# Fitting a nanobody to a PilZ protein

A phenylalanine on a helix, flanked by a glutamate and a lysine, marks this site on the type IV pilus assembly protein PilZ from Desulfonatronovibrionaceae. Every structure here was predicted, and every binding outcome was computed from those structures rather than measured.

Target, possibly a single domain: MAGQSKKRVHIKEELHHKLNLVALQENLRPSVLLESILNDYIQEKEFIDMKADDKRRFRRKSVVLPAMVYEGSDDPNVGRYFATTVYDISVGGICLAFPLEREGKIEFLKSRSEYEVICYLSGSEELSRFKCIPHYASRDDYTLKVGGSFVQAPADSHDKLSQYLTQ

Starting nanobody: QVQLQESGGGLVQAGGSLRLSCAASGSISGIYMMGWYRQAPGKLRELVAAIFDHGRTYYADSVKGRFTISRDNAKNTVYLQMNSLKAEDTAVYYCNADVKEGFAIIDYWGQGTQVTVSS

Structure prediction before any mutation:
Amino acid sequence: MAGQSKKRVHIKEELHHKLNLVALQENLRPSVLLESILNDYIQEKEFIDMKADDKRRFRRKSVVLPAMVYEGSDDPNVGRYFATTVYDISVGGICLAFPLEREGKIEFLKSRSEYEVICYLSGSEELSRFKCIPHYASRDDYTLKVGGSFVQAPADSHDKLSQYLTQ
Amino acid sequence: QVQLQESGGGLVQAGGSLRLSCAASGSISGIYMMGWYRQAPGKLRELVAAIFDHGRTYYADSVKGRFTISRDNAKNTVYLQMNSLKAEDTAVYYCNADVKEGFAIIDYWGQGTQVTVSS
Repeated sequence: MAGQSKKRVHIKEELHHKLNLVALQENLRPSVLLESILNDYIQEKEFIDMKADDKRRFRRKSVVLPAMVYEGSDDPNVGRYFATTVYDISVGGICLAFPLEREGKIEFLKSRSEYEVICYLSGSEELSRFKCIPHYASRDDYTLKVGGSFVQAPADSHDKLSQYLTQ
Repeated sequence: QVQLQESGGGLVQAGGSLRLSCAASGSISGIYMMGWYRQAPGKLRELVAAIFDHGRTYYADSVKGRFTISRDNAKNTVYLQMNSLKAEDTAVYYCNADVKEGFAIIDYWGQGTQVTVSS
């Protein structure tokens, strides 16, 4: 069951042959080359959609909220939690701050995989959980800042988040 | 640090053309995307056109077929050719560059250039 994370895609024989030749010239396996090209194309599409779409429609709130991040793995029994701070939140996404020493130690940022942000919104007795995917990271003198967008509408937390953002 | 300098804005009659330029200078380790936004009085800023470092382009529906974005990689300069201009194209046009800095992408903005289309 583990290791079945990949899907088959069929392409024309001529294109597959050309892919193999180019991959050989670049000293790569054909699958590595193809996945790199597809990942780049998809990331560009997501980047331009973010830039074109929504910042003018989202209210943002500059905050300092203690939070936890959960990053999972392909093995459902393996994952980890670590501390962070939410410094900016909107209905569309969350910006996190980490100590600069964590740069290079954050797997979801390297792999651009999903992570979960867990925090108490001000005035709430219940934990809020937000599934995110990273889009940006930046540094200042002491801080690694990571911007992410919600993978799905924050269904269980949508009304609480909207009310929080209007305060 | 990256500085962006726009040029080419001005007054033009409807149906006319303008060409905007934006030159990036400073400590540029790699440009991921450059583009143009515009903002008319009383309206939200919108992305008009963008071009990625390897040449893929984007256009807002309102400008497709009339505007063309291009770049000169050697000069870190992006151009916006605006043809068949309409009154609704009147806005301040801002250059934006998304620059690779380590694993991060940092955006920079120009000060804007006014485009006014008279009817």

Numbering runs sequentially along each chain, not by an antibody scheme. Initially, the binder's Tyr32, Met33, Phe52, Asp98 and Ile105 surrounded that phenylalanine, target Phe47. Binder Arg56 formed a salt bridge with target Glu44, while binder Asp98 and Asp107 paired with target Lys51.

## Variant 1

With F52Y, Y58F, A104V and D107E, the modelled interface deteriorated relative to the starting design. Binder Phe52 and Tyr58 had both rested against target Ile48. The mutations were chemically conservative, yet no reliable pose emerged, leaving the cause unclear.

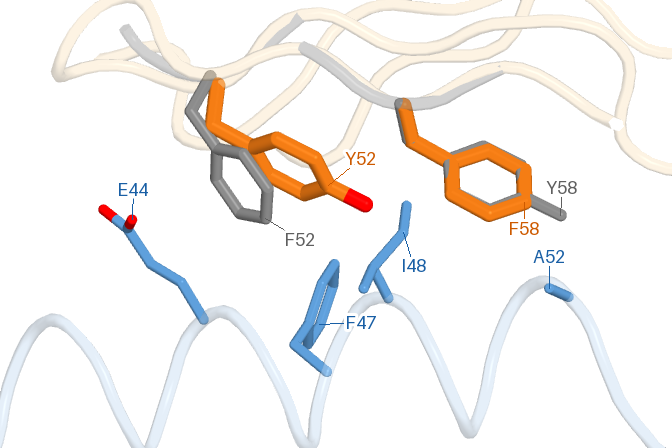
F52Y and Y58F on the earlier pose near target Glu44, Phe47 and Ile48, with old side chains gray, new ones orange and target residues blue. Each close-up shows one of several predicted models, with close polar atoms joined by dashes; the description keeps to bonds found in a majority of the models.

## Variant 2

F52W and E101R were predicted to impair binding. The nanobody could not be placed confidently. Tryptophan may have crowded the space Phe52 filled against target Glu44, Phe47 and Ile48, while arginine may have repelled target Arg139, which binder Glu101 had grazed.

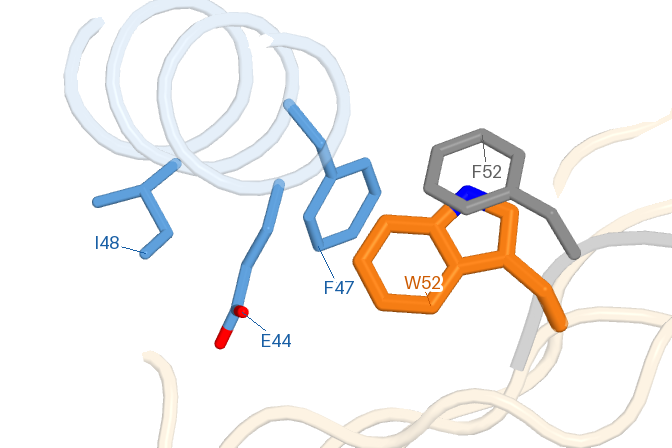
F52W beside target Glu44, Phe47 and Ile48.

## Variant 3

The modelled interface deteriorated under R56K, F103T, A104K and D107N. No dependable pose resulted. Neutral asparagine could not preserve Asp107's salt bridge to target Lys51, and the shorter lysine may have missed Arg56's hydrogen bond to the backbone of target Tyr41.

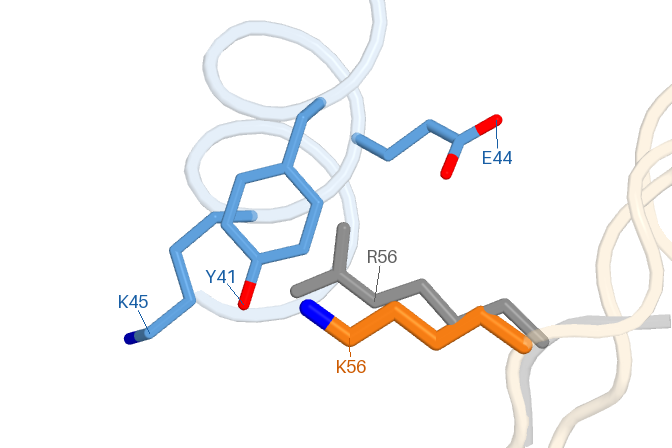
R56K on the earlier pose, near target Tyr41 and Glu44.

## Variant 4

Together, M33R, H54S and F103Y were predicted to impair binding. Binder Met33 had touched target Phe47, Ile48 and Lys51, a nonpolar and positive setting probably ill suited to arginine. The variant's placement was too uncertain to check this.

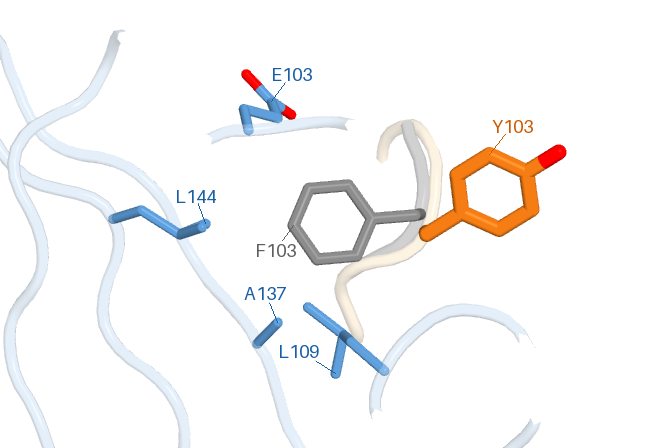
F103Y on the earlier pose, near target Leu109 and Ala137.

## Variant 5

R56P, Y58E and D98Q made the modelled interface deteriorate. They removed salt-bridge partners of target Glu44 and Lys51 and put a charge where a ring had met target Ile48. Any of these could explain why no convincing pose appeared.

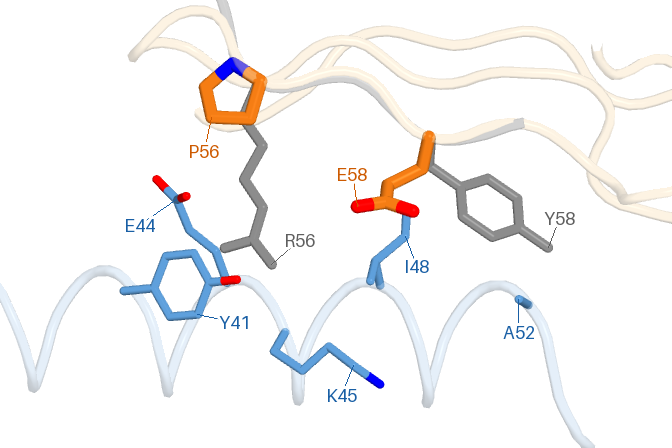
Y58E and R56P on the earlier pose, near target Tyr41, Glu44 and Ile48.

## Variant 6

Pairing R56Y with F103T was predicted to impair binding. The pose was unresolved, but tyrosine lacks the charge that had complemented target Glu44, and threonine offers less nonpolar surface for target Leu109. The starting design remained the running best.

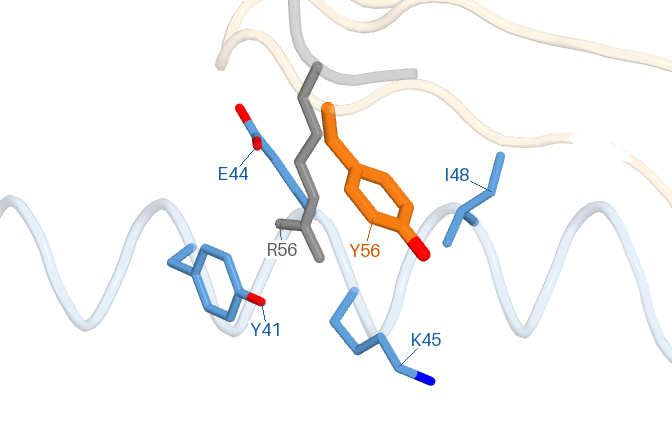
R56Y on the earlier pose, near target Tyr41 and Glu44.

## Variant 7

With A104I and D107E, the modelled interface improved greatly, making this the running best. The pose shifted. Where Ala104 had touched target Ala137, the larger isoleucine reached target Leu109, Pro134 and His135. Binder Glu107, one carbon longer than aspartate, kept the bridge to target Lys51 and added hydrogen bonds to target Tyr136 and Ser138.

The backbones of binder Ile105 and Glu107 also hydrogen-bonded to that of target Ala137, suggesting that the CDR3 loop now paired with a strand edge. Neither mutation was tested alone, and D107E had also appeared in the unsuccessful variant 1.

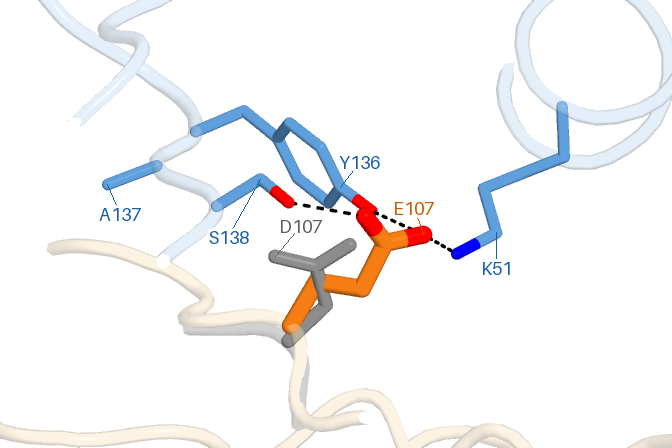
D107E near target Lys51, Tyr136, Ala137 and Ser138, with the old binder laid onto the new pose.

## Variant 8

Adding M33V, H54S, Y58H and I106F was predicted to improve binding, and all four were carried forward. Binder Val33 kept only methionine's contact with target Phe47, Ser54 preserved a hydrogen bond to target Glu44, and His58 stayed against target Ile48. Like isoleucine, binder Phe106 lay on target Ala137 and Arg139. Its ring may have covered them better, but the contacts do not clearly explain the gain.

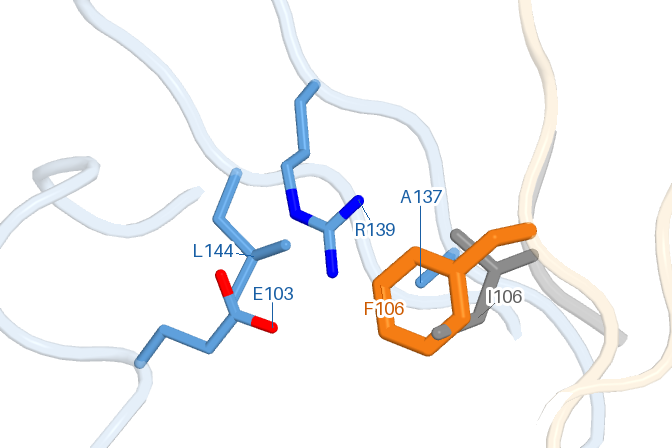
I106F beside target Glu103, Ala137 and Arg139.

## Variant 9

F103K, I105W and Y108N improved the modelled interface and entered the running best. Binder Trp105 retained target Phe47 and the backbone bond to Ala137, trading contacts with target His135 and Tyr136 for Met50. Binder Lys103 leaned on target Arg112 as phenylalanine had, while Asn108 gave up tyrosine's hydrogen bond to target Arg139. Tryptophan's broad ring against the helix plausibly outweighed the losses.

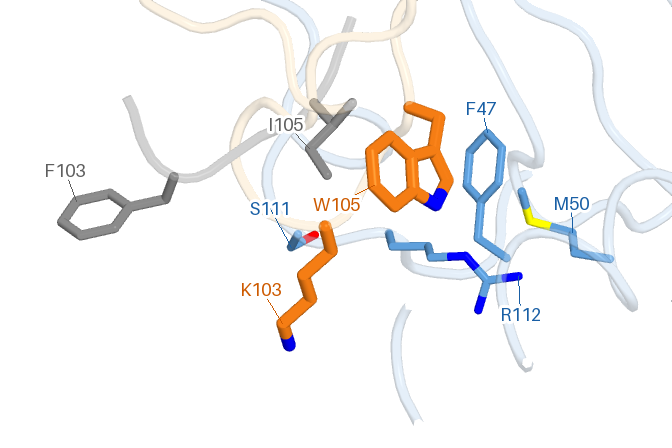
I105W and F103K near target Phe47, Met50 and Arg112, with the old binder laid onto the new pose.

## Variant 10

S54K and I104M left predicted binding essentially unchanged and were not kept. Binder Lys54 exchanged serine's hydrogen bond to target Glu44 for a salt bridge to target Asp40. Methionine met the same target residues as isoleucine, suggesting some freedom in hydrophobic shape there.

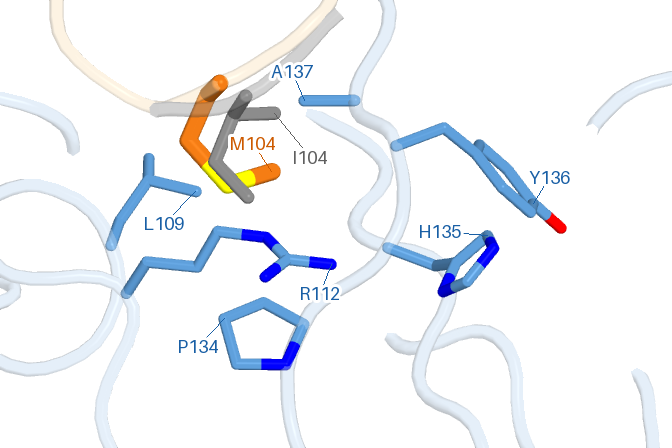
I104M among target Leu109, Arg112, Pro134 and Tyr136.

## Variant 11

After V33I and S54I, the modelled interface deteriorated sharply. Nonpolar Ile54 could not supply serine's hydrogen bond to target Glu44. Binder Ile33 still touched target Phe47, but binder Tyr32 and Phe52 lost that ring, perhaps displaced by the added bulk. Since variant 10 had tolerated exchanging the hydrogen bond, its loss was probably not the whole explanation.

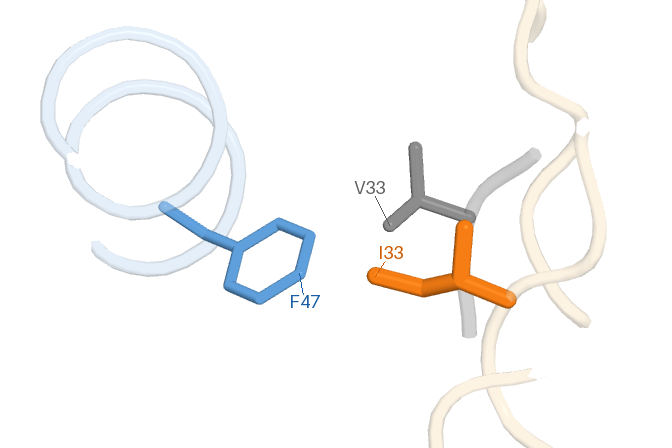
V33I beside target Phe47.

## Variant 12

R56N and E107Y were predicted to impair binding severely. Binder Arg56 had paired with target Glu44, and binder Glu107 with Lys51 and the target's own Arg56. Neutral replacements could form none of these salt bridges, a likely reason no credible pose emerged.

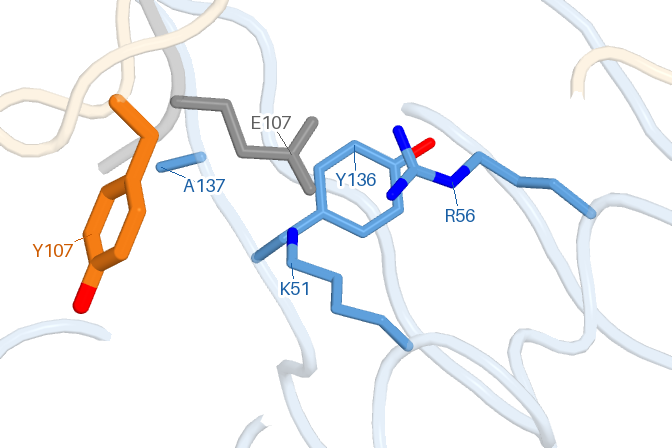
E107Y on the earlier pose, near target Lys51, Arg56 and Tyr136.

## Variant 13

The modelled interface deteriorated with W105I and F106I. Binder Ile105 kept tryptophan's partners and regained target His135 and Tyr136, whereas Ile106 lost target Glu103 and Ala137, retaining only Arg139. Reduced aromatic surface may have been responsible: touching more residues, as Ile105 did, need not mean covering them better.

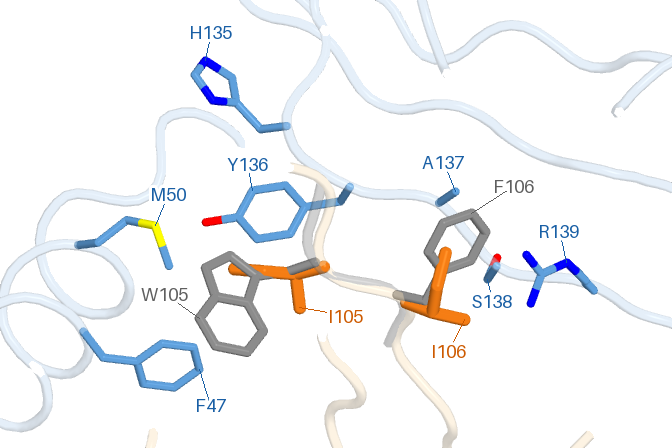
W105I and F106I near target Phe47, Met50, Ala137 and Arg139.

## Variant 14

Combining R56W and D98F was predicted to impair binding greatly. Bulky rings replaced charged partners of target Glu44 and Lys51, and the nanobody had no trustworthy placement. Extra hydrophobic surface apparently could not substitute for those salt bridges.

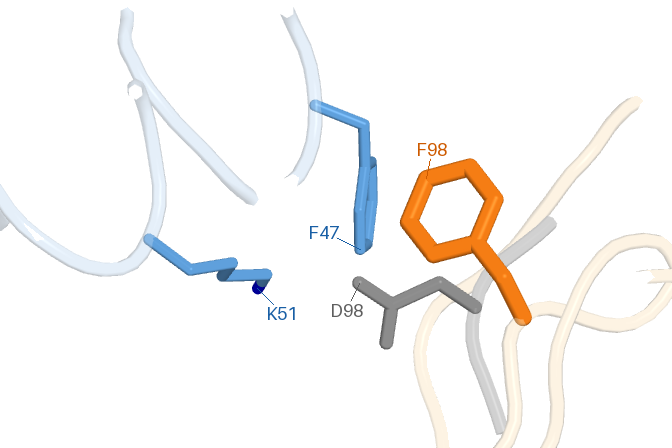
D98F on the earlier pose, beside target Phe47 and Lys51.

## Variant 15

V33M, I104L, W105I and F106I made the modelled interface deteriorate markedly. Binder Met33 still met target Phe47, and Leu104 kept isoleucine's partners while adding target His135. However, binder Ile106 only brushed target Ala137 and Arg139, and binder Arg56 lost its packing against target Glu44. The larger setback than in variant 13 suggests an added cost from V33M, I104L or both.

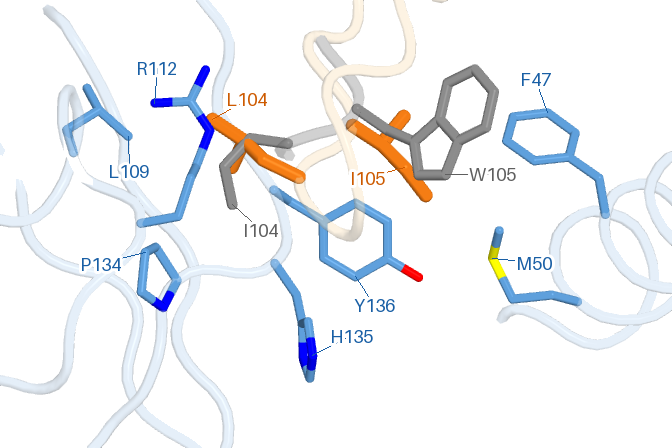
I104L and W105I near target Phe47, Met50, Leu109 and Tyr136.

## Variant 16

Y32F, D53S, W105I and F106I were predicted to impair binding. Binder Phe32 stayed on target Phe47, and Ser53 removed a negative charge near target Glu44. Any relief apparently failed to offset Ile105 losing target Phe47 and Met50, and Ile106 losing target Glu103 and Ala137.

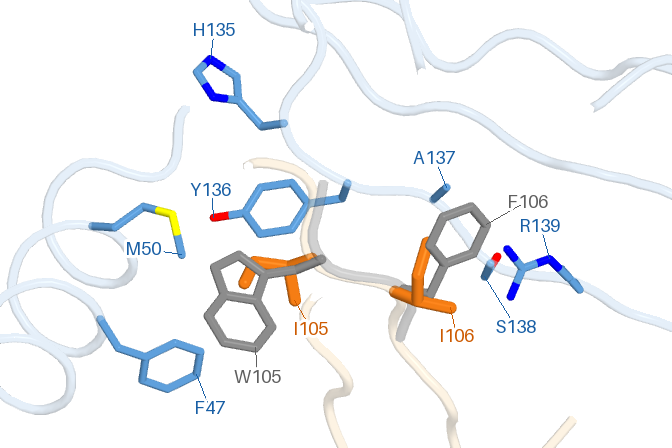
W105I and F106I beside target Phe47, Tyr136, Ala137 and Arg139.

## What the target wants from a binder

Variant 9 was the overall best, with greatly improved predicted binding over the start and a moderately confident modelled interface. It carried M33V, H54S, Y58H, F103K, A104I, I105W, I106F, D107E and Y108N.

Final nanobody: QVQLQESGGGLVQAGGSLRLSCAASGSISGIYVMGWYRQAPGKLRELVAAIFDSGRTHYADSVKGRFTISRDNAKNTVYLQMNSLKAEDTAVYYCNADVKEGKIWFENWGQGTQVTVSS

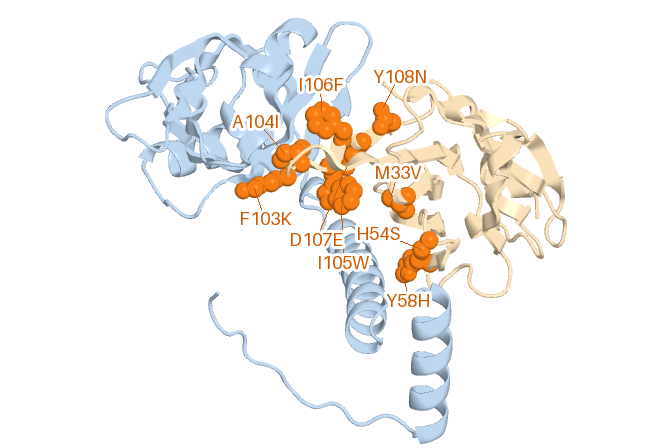
The final complex, with the target pale blue, the binder pale orange and mutated side chains as orange spheres.

Because mutations came in groups, individual preferences remain inferences. The predictions favor enclosing target Phe47 with binder Tyr32, Val33, Phe52 and Trp105, bordered by complementary charges: binder Arg56 for target Glu44, and binder Asp98 and Glu107 for target Lys51. Along the target strand, they favor a sizeable aliphatic residue at binder position 104, an aromatic ring at 106, and backbone hydrogen bonds from 105 and 107 to target Ala137. Binder position 54 appears to suit a polar side chain that reaches a nearby carboxylate.

The predictions disfavor combinations that neutralize the salt-bridge partners, enlarge binder residues 33 or 52, make 54 hydrophobic, or replace both rings at 105 and 106 with isoleucine.